Biochemist: What surface does this minibinder cover on the Paraburkholderia carboxypeptidase regulatory-like domain-containing protein?

Target: MPAAAQNLQTAAPQAPSRPPANPASPQEMLYYVCGSRGLDTHVTSPDPQHPFNLGVSFVSASTGAPLNEVSVKVRRHGRVLMDFVAAGPYCLFSVPEADYRVEGTYRGEMKFEIVQTGNMNAQIKW

Starting binder: NRELEIDSEEYREVIEAIENVGEDPERKRRLRERLGRSPVFDRLLERNSDDEEREVYRIIFSPKAGSRDYQRLARILRRAYQ

Predicted complex (target, then binder):
């Protein structure tokens, strides 16, 4: 067990993260956090001026089961703004108000949804 | 004058797929998947205004979209191509 206290936060998702660096993409106060089902309980943005305003879950269409290890891209106007592997089946985002194309790739199969900010309950199903 | 950045054969295939989708929900789903994998579609979206991009996606995700809607989608992308 690491000396850091990361494992003491089992009821909360991992700490919110800035997206991985993308030199062609502006870093306009973009935050995300992914975790277990239940992120909708009490996870808050690290910047209170920019609350989480978009939420997406990844599920099996046939069973309803949550899906892990989804590779996620978030795009606007064709440009990739975020590119990461989700640490859990539900992701929360703090992004400028707009419509976003959220792409998930699960086991090599890519699907996407258009998600408007304010929607905390979008789903991508495989 | 951006046609050197967009493959004309793939552009035509995208337009044809849109114009031939019809009313079949399964063909609509396959169109969405095809467009999501199309670098040409991504390049065309870069040239859209916010309103055009919203209309593109409204049509693609609308279960009620008909041939008029798909003709409008094709027009938006054709303008972006030129």
């Amino acid at each position: 067990m690491p000396a850091a206290a990361q494992n003491l936060q089992t009821a909360a998702p991992q700490a919110p993260s800035r997206p991985p660096a993308n030199p062609a993409s502006p870093q306009e106060m973009l935050y995300y956090v992914c975790g277990s089902r239940g992120l909708d309980t009490h996870v808050t943005s690290p910047d209170p001026q920019h609350p989480f305003n978009l939420g997406v879950s990844f599920v099996s269409a046939s069973t309803g089961a949550p899906l892990n290890e989804v590779s996620v891209k978030v795009r606007r106007h064709g440009r990739v703004l975020m590119d990461f592997v989700a640490a859990g089946p539900y992701c929360l985002f703090s992004v400028p108000e707009a419509d976003y194309r959220v792409e998930g790739t699960y086991r090599g199969e890519m699907k996407f949804e258009i998600v408007q900010t304010g929607n905390m309950n979008a789903q991508i199903k495989w | 004058n951006r046609e050197l950045e967009i493959d004309s054969e793939e552009y035509r295939e995208v337009i044809e797929a849109i114009e031939n989708v019809g009313e079949d929900p399964e063909r609509k789903r396959r169109l969405r998947e095809r467009l999501g994998r199309s670098p040409v579609f991504d390049r065309l979206l870069e040239r859209n205004s916010d309103d055009e991009e919203r209309e593109v996606y409204r049509i693609i995700f609308s279960p009620k979209a008909g041939s008029r809607d798909y003709q409008r989608l094709a027009r938006i992308l054709r303008r972006a191509y030129q």

Structural biologist: It covers several strands and a loop containing target H77 and G78. The strands present charged residues, including R75, R76, D99 and R101, alongside hydrophobic F112 and I114. Every structure and binding outcome here is computed rather than measured.

Biochemist: The first trial makes the binder substitutions D42N and F61T. D42 forms salt bridges with target R75 and R101, while F61 rests against target F112, E113 and I114. Is binding strengthened, weakened or preserved?

Structural biologist: Greatly strengthened, by this estimate, so both carry forward. N42 hydrogen-bonds to target R101, and T61 grazes target I114. Binder R32 and I60 now engage target F112, with R32 also bridging to target E113. The smaller threonine may let them settle closer, though neither substitution is tested alone.

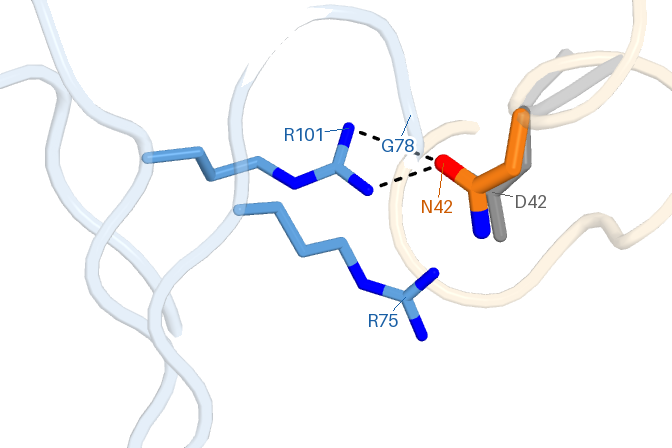
D42N beside target R75, G78 and R101, with the old side chain gray, the new orange and target residues blue. In every panel, a dashed line is a polar contact in that particular model; a bond that most other predictions lack is treated as absent in the text.

Biochemist: Binder N42 bonds to target R101, and L45 lies against target H77 and G78. Do N42E and L45R compromise binding relative to the best design so far?

Structural biologist: Yes, severely, in the prediction. No reliable arrangement emerges. Arginine may be unwelcome beside the target's own arginines.

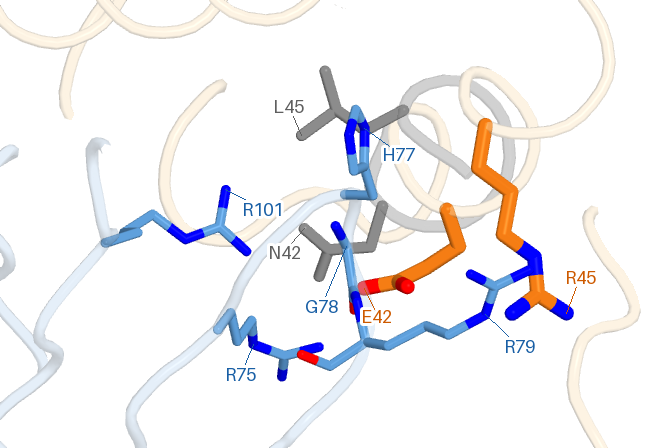
L45R and N42E overlaid on the earlier pose, near target R75, H77 and R101.

Biochemist: Binder S49 brushes target H77, while Y57 leans on target R101 and I114. Frankly, are S49E and Y57F bad news?

Structural biologist: Yes, predicted binding suffers greatly, and the binder's placement is uncertain. The lost tyrosine hydroxyl might matter, but so might the added charge.

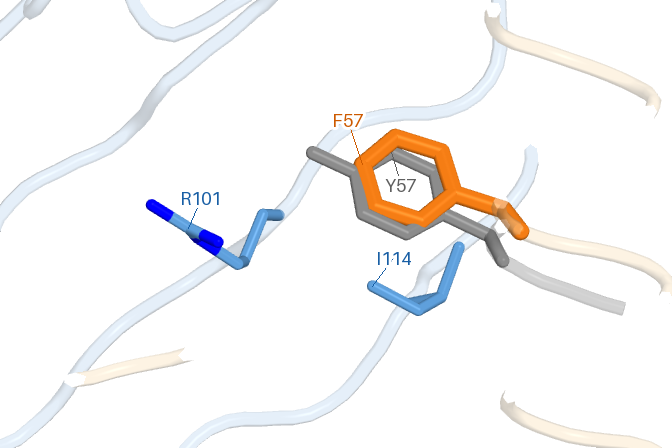
Y57F beside target R101 and I114.

Biochemist: Next to lightly contacting S49, binder D50 salt-bridges target R76 and hydrogen-bonds to target H77. Do S49N and D50H undermine the design?

Structural biologist: Yes, heavily, as modelled. N49 remains peripheral, H50 makes only a hydrogen bond to target R76, and binder N48 loses its backbone bond to target H77. Losing the charge pair probably hurts.

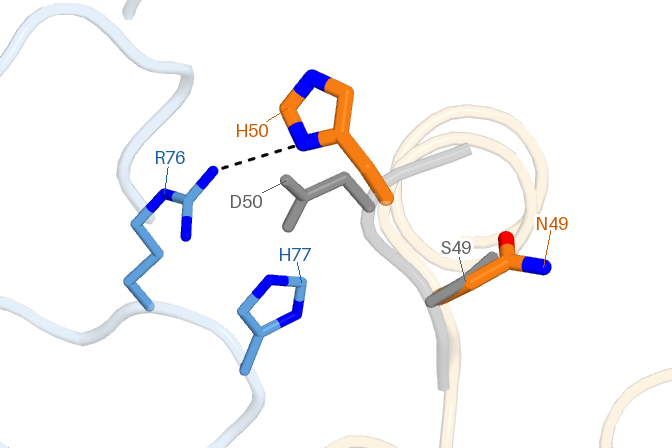
D50H and S49N beside target R76 and H77.

Biochemist: Binder G36 skims target R101, E103, M110 and F112, and N42 bonds to that same arginine. What is your estimate for G36A with N42R?

Structural biologist: Much weaker predicted binding, without a dependable pose. Arginine could repel target R75 and R101, or alanine could crowd the interface.

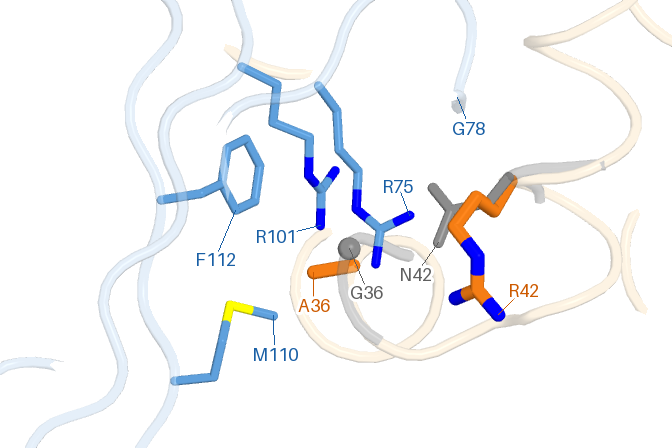
N42R and G36A near target R75, R101, M110 and F112.

Biochemist: Binder E33 grazes target M110, K111 and F112, while N48's backbone bonds to target H77. Do E33D and N48H compromise binding?

Structural biologist: Yes, predicted binding is weaker. H48 keeps the backbone bond, and D33 brushes only target F112. These small contact changes don't clearly explain the loss.

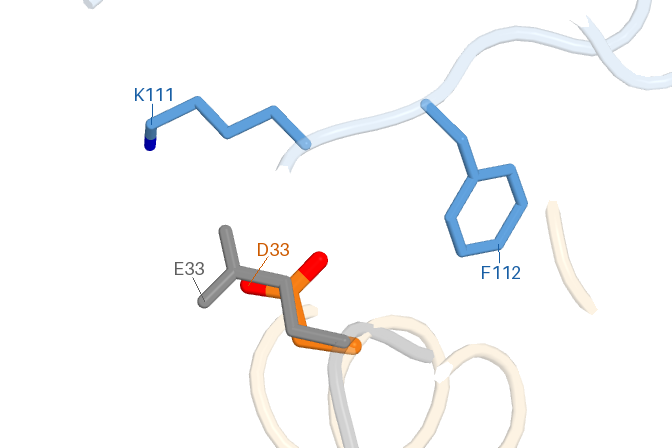
E33D near target K111 and F112.

Biochemist: Binder N42 meets target R101, and L45 covers target H77 and G78. Are N42E and L45D bad news?

Structural biologist: Yes, expected binding falls sharply, with no trustworthy placement. Burying aspartate where leucine sits may be costly.

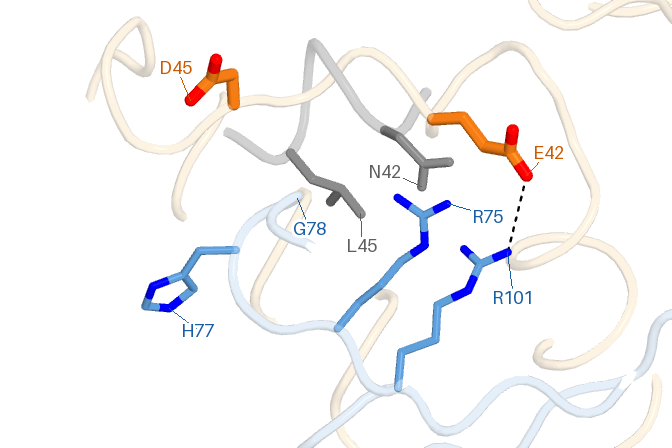
N42E and L45D near target R75, H77, G78 and R101.

Biochemist: Binder E46 bonds backbone to backbone with target H77 and touches target R79; Y57 contacts target R101 and I114. Do E46D and Y57Q undermine that fit?

Structural biologist: Yes, badly, by prediction, leaving the pose unresolved. Losing the aromatic ring is one plausible cause, shortening the acid another.

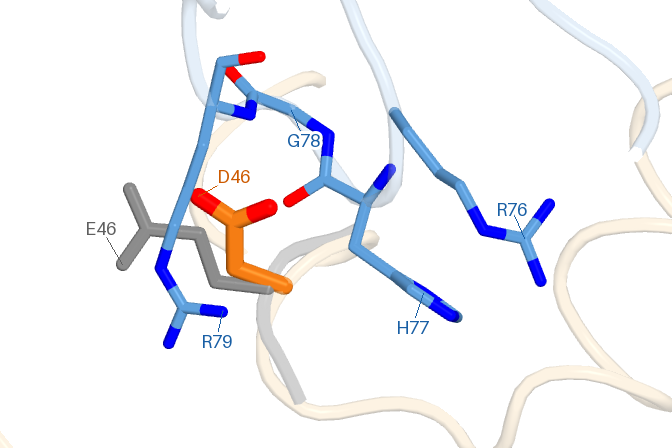
E46D overlaid on the earlier pose, near target H77 and R79.

Biochemist: Binder E33 skims target M110 through F112, and N42 bonds to target R101. Do E33R and N42E strengthen, weaken or preserve binding?

Structural biologist: They weaken it greatly, by this estimate. R33 finds no lasting partner. E42 bridges target R75 and R101 but approaches negatively charged target E103. Binder Y57 loses target R101, and binder I60 loses target F112. Repulsion and disturbed packing may outweigh the salt bridges.

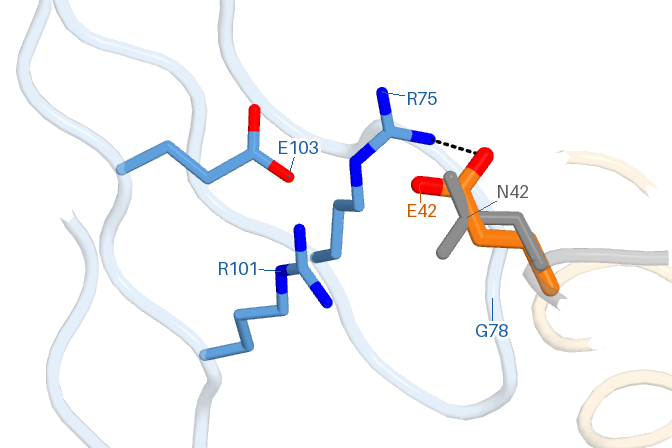
N42E among target R75, R101 and E103.

Biochemist: Binder R32 bonds to target F112's backbone and pairs with target E113; L45 covers the target loop. Do R32E and L45R compromise binding?

Structural biologist: Yes, the computed loss is large, and no convincing complex forms. Both substitutions could bring like charges together.

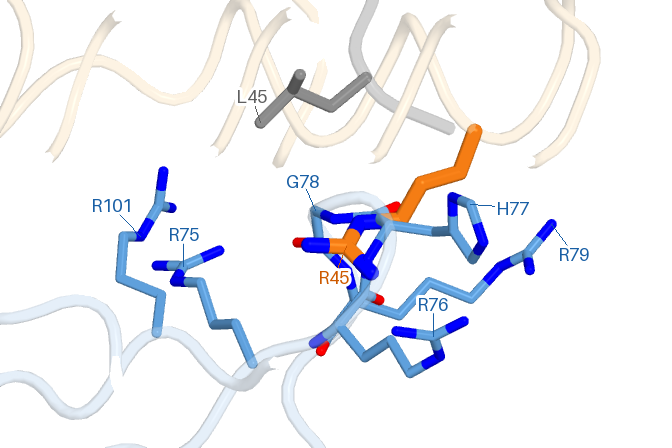
L45R overlaid on the earlier pose, near target R75, H77, G78 and R79.

Biochemist: Binder N42 bonds to target R101, and N48's backbone to target H77. Are N42D and N48I bad news?

Structural biologist: No, good news: predicted binding rises, and both carry forward. The restored D42 bridges target R75 and R101 and rests against target G78. I48 keeps the backbone bond to target H77, and binder L45 adds one. Aspartate seems to reach the arginines while staying clear of target E103, though isoleucine may contribute too.

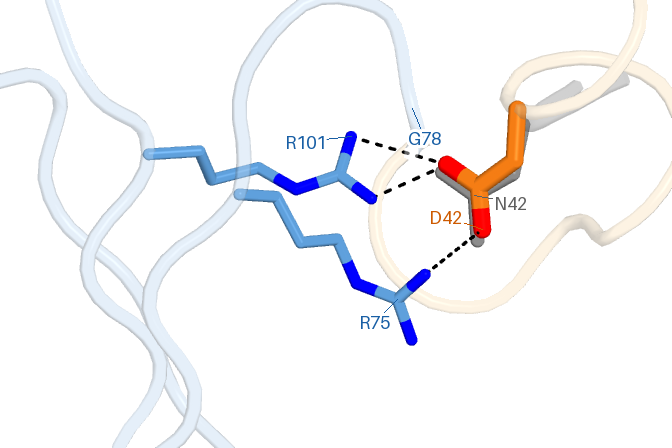
N42D beside target R75, G78 and R101.

Biochemist: With binder D42 holding those arginines and L45 holding target H77, do D42E and L45R undermine the best design so far?

Structural biologist: Yes, severely, as modelled, and the pose is unreliable. The acid keeps its charge, which suggests trouble from its added length, the new arginine, or both.

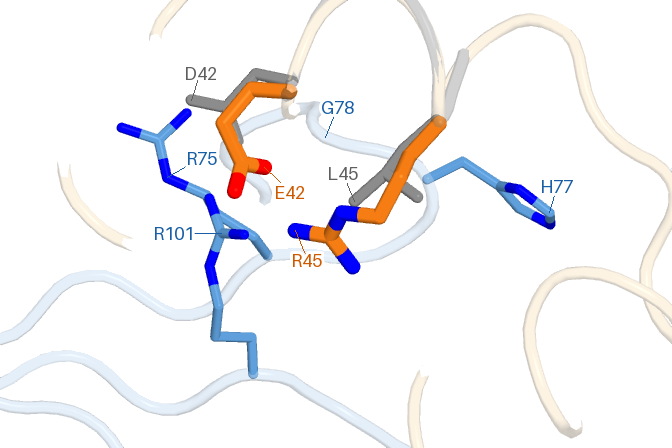
D42E and L45R overlaid on the earlier pose, near target R75, H77 and R101.

Biochemist: Binder L45 sits against target H77, and Y57 against target R101 and I114. What is your estimate for L45Q with Y57E?

Structural biologist: Far weaker predicted binding. Q45 keeps leucine's contacts. E57 still touches target I114 but lies near target D99, which loses its salt bridge to binder R54. Repulsion between the acids is a likely contributor.

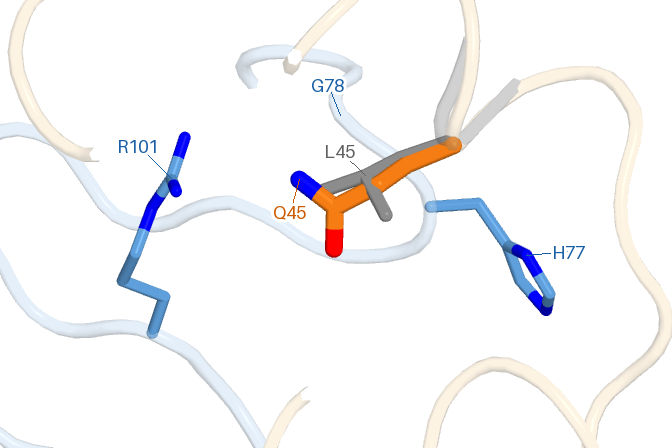
L45Q near target H77, G78 and R101, with the old binder overlaid on the new pose.

Biochemist: Binder F41 grazes target R101, while E53 nestles against target H77 and bonds to its backbone. Do F41E and E53K compromise binding?

Structural biologist: Yes, greatly, by prediction, with no settled placement. Lysine cannot accept glutamate's hydrogen bond, and removing phenylalanine might loosen the binder's fold.

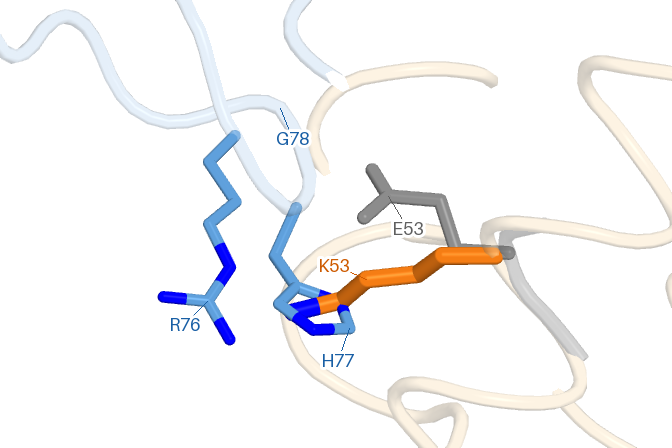
E53K overlaid on the earlier pose, near target R76, H77 and G78.

Biochemist: Binder D50 pairs with target R76 and bonds to target H77; binder I76 has no consistent target contact. Are D50E and I76L bad news?

Structural biologist: Yes, modelled binding drops steeply. E50 keeps the salt bridge, and L76 still has no steady partner. Target H77 gains a hydrogen bond from binder E53 but loses those from binder positions 45, 48 and 50. The longer acid may displace the binder's loop, though an internal effect of L76 is possible.

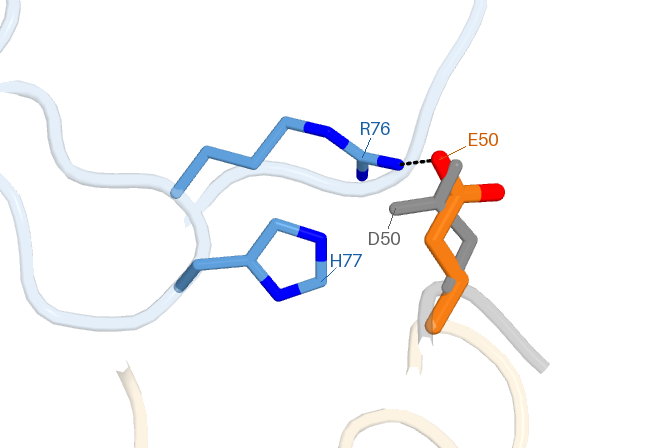
D50E beside target R76 and H77.

Biochemist: Binder R32 and I60 both contact target F112, and R32 pairs with target E113. Do R32E and I60S undermine that arrangement?

Structural biologist: Yes, predicted binding is much poorer. E32 still touches target F112 but loses the backbone bond and salt bridge, while S60 makes no lasting contact. Both polar and hydrophobic losses probably count.

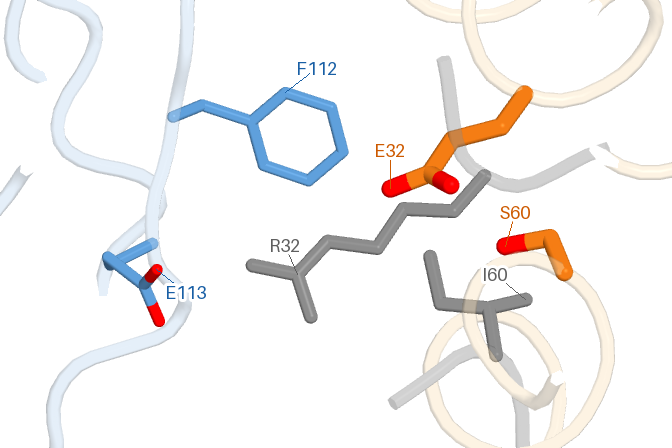
R32E and I60S beside target F112 and E113.

Biochemist: Binder D42 bridges target R75 and R101, and I60 meets target F112. Do D42Y and I60V strengthen, weaken or preserve binding?

Structural biologist: They weaken it sharply, by this estimate, leaving no credible pose. Tyrosine's bulk and missing charge may be responsible, as may valine's shorter reach.

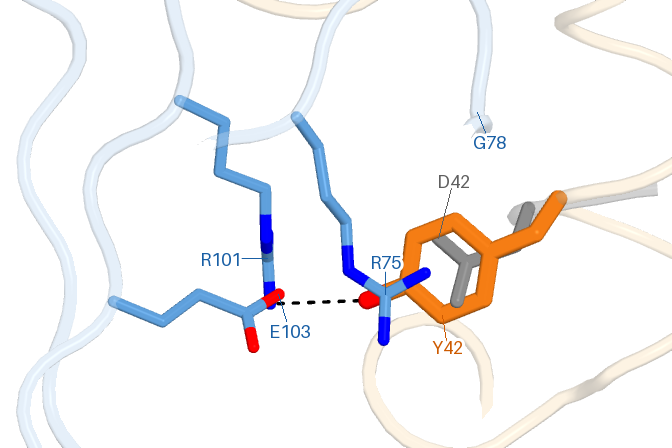
D42Y near target R75, G78, R101 and E103.

Biochemist: Which design comes out best overall?

Structural biologist: The one carrying N48I and F61T, with the starting D42 restored. Its predicted binding is far better than the start's, and its interface is confidently modelled.

Final binder: NRELEIDSEEYREVIEAIENVGEDPERKRRLRERLGRSPVFDRLLERISDDEEREVYRIITSPKAGSRDYQRLARILRRAYQ

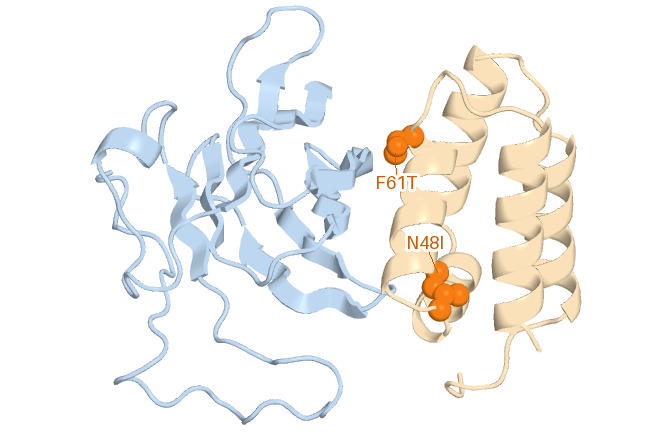
The final complex, target pale blue and binder pale orange, with the N48I and F61T side chains as orange spheres.

Biochemist: What does this target want from a binder?

Structural biologist: The predictions favor short acids at binder positions 42 and 50, the first facing target R75 and R101, the second target R76. Around target H77, they favor backbone hydrogen bonds from binder L45, E46 and I48, with glutamate at 53. Binder arginines at 32 and 54 complement target E113 and D99. Binder Y57 lays an aromatic ring against target R101 and I114, and hydrophobic I60 covers target F112, with a small threonine beside it at 61.

They disfavor longer side chains at binder 42 and 50, charge at 45 or 57, and charge reversals at 32 or 53. Because the substitutions come in pairs, each single-position preference remains an inference.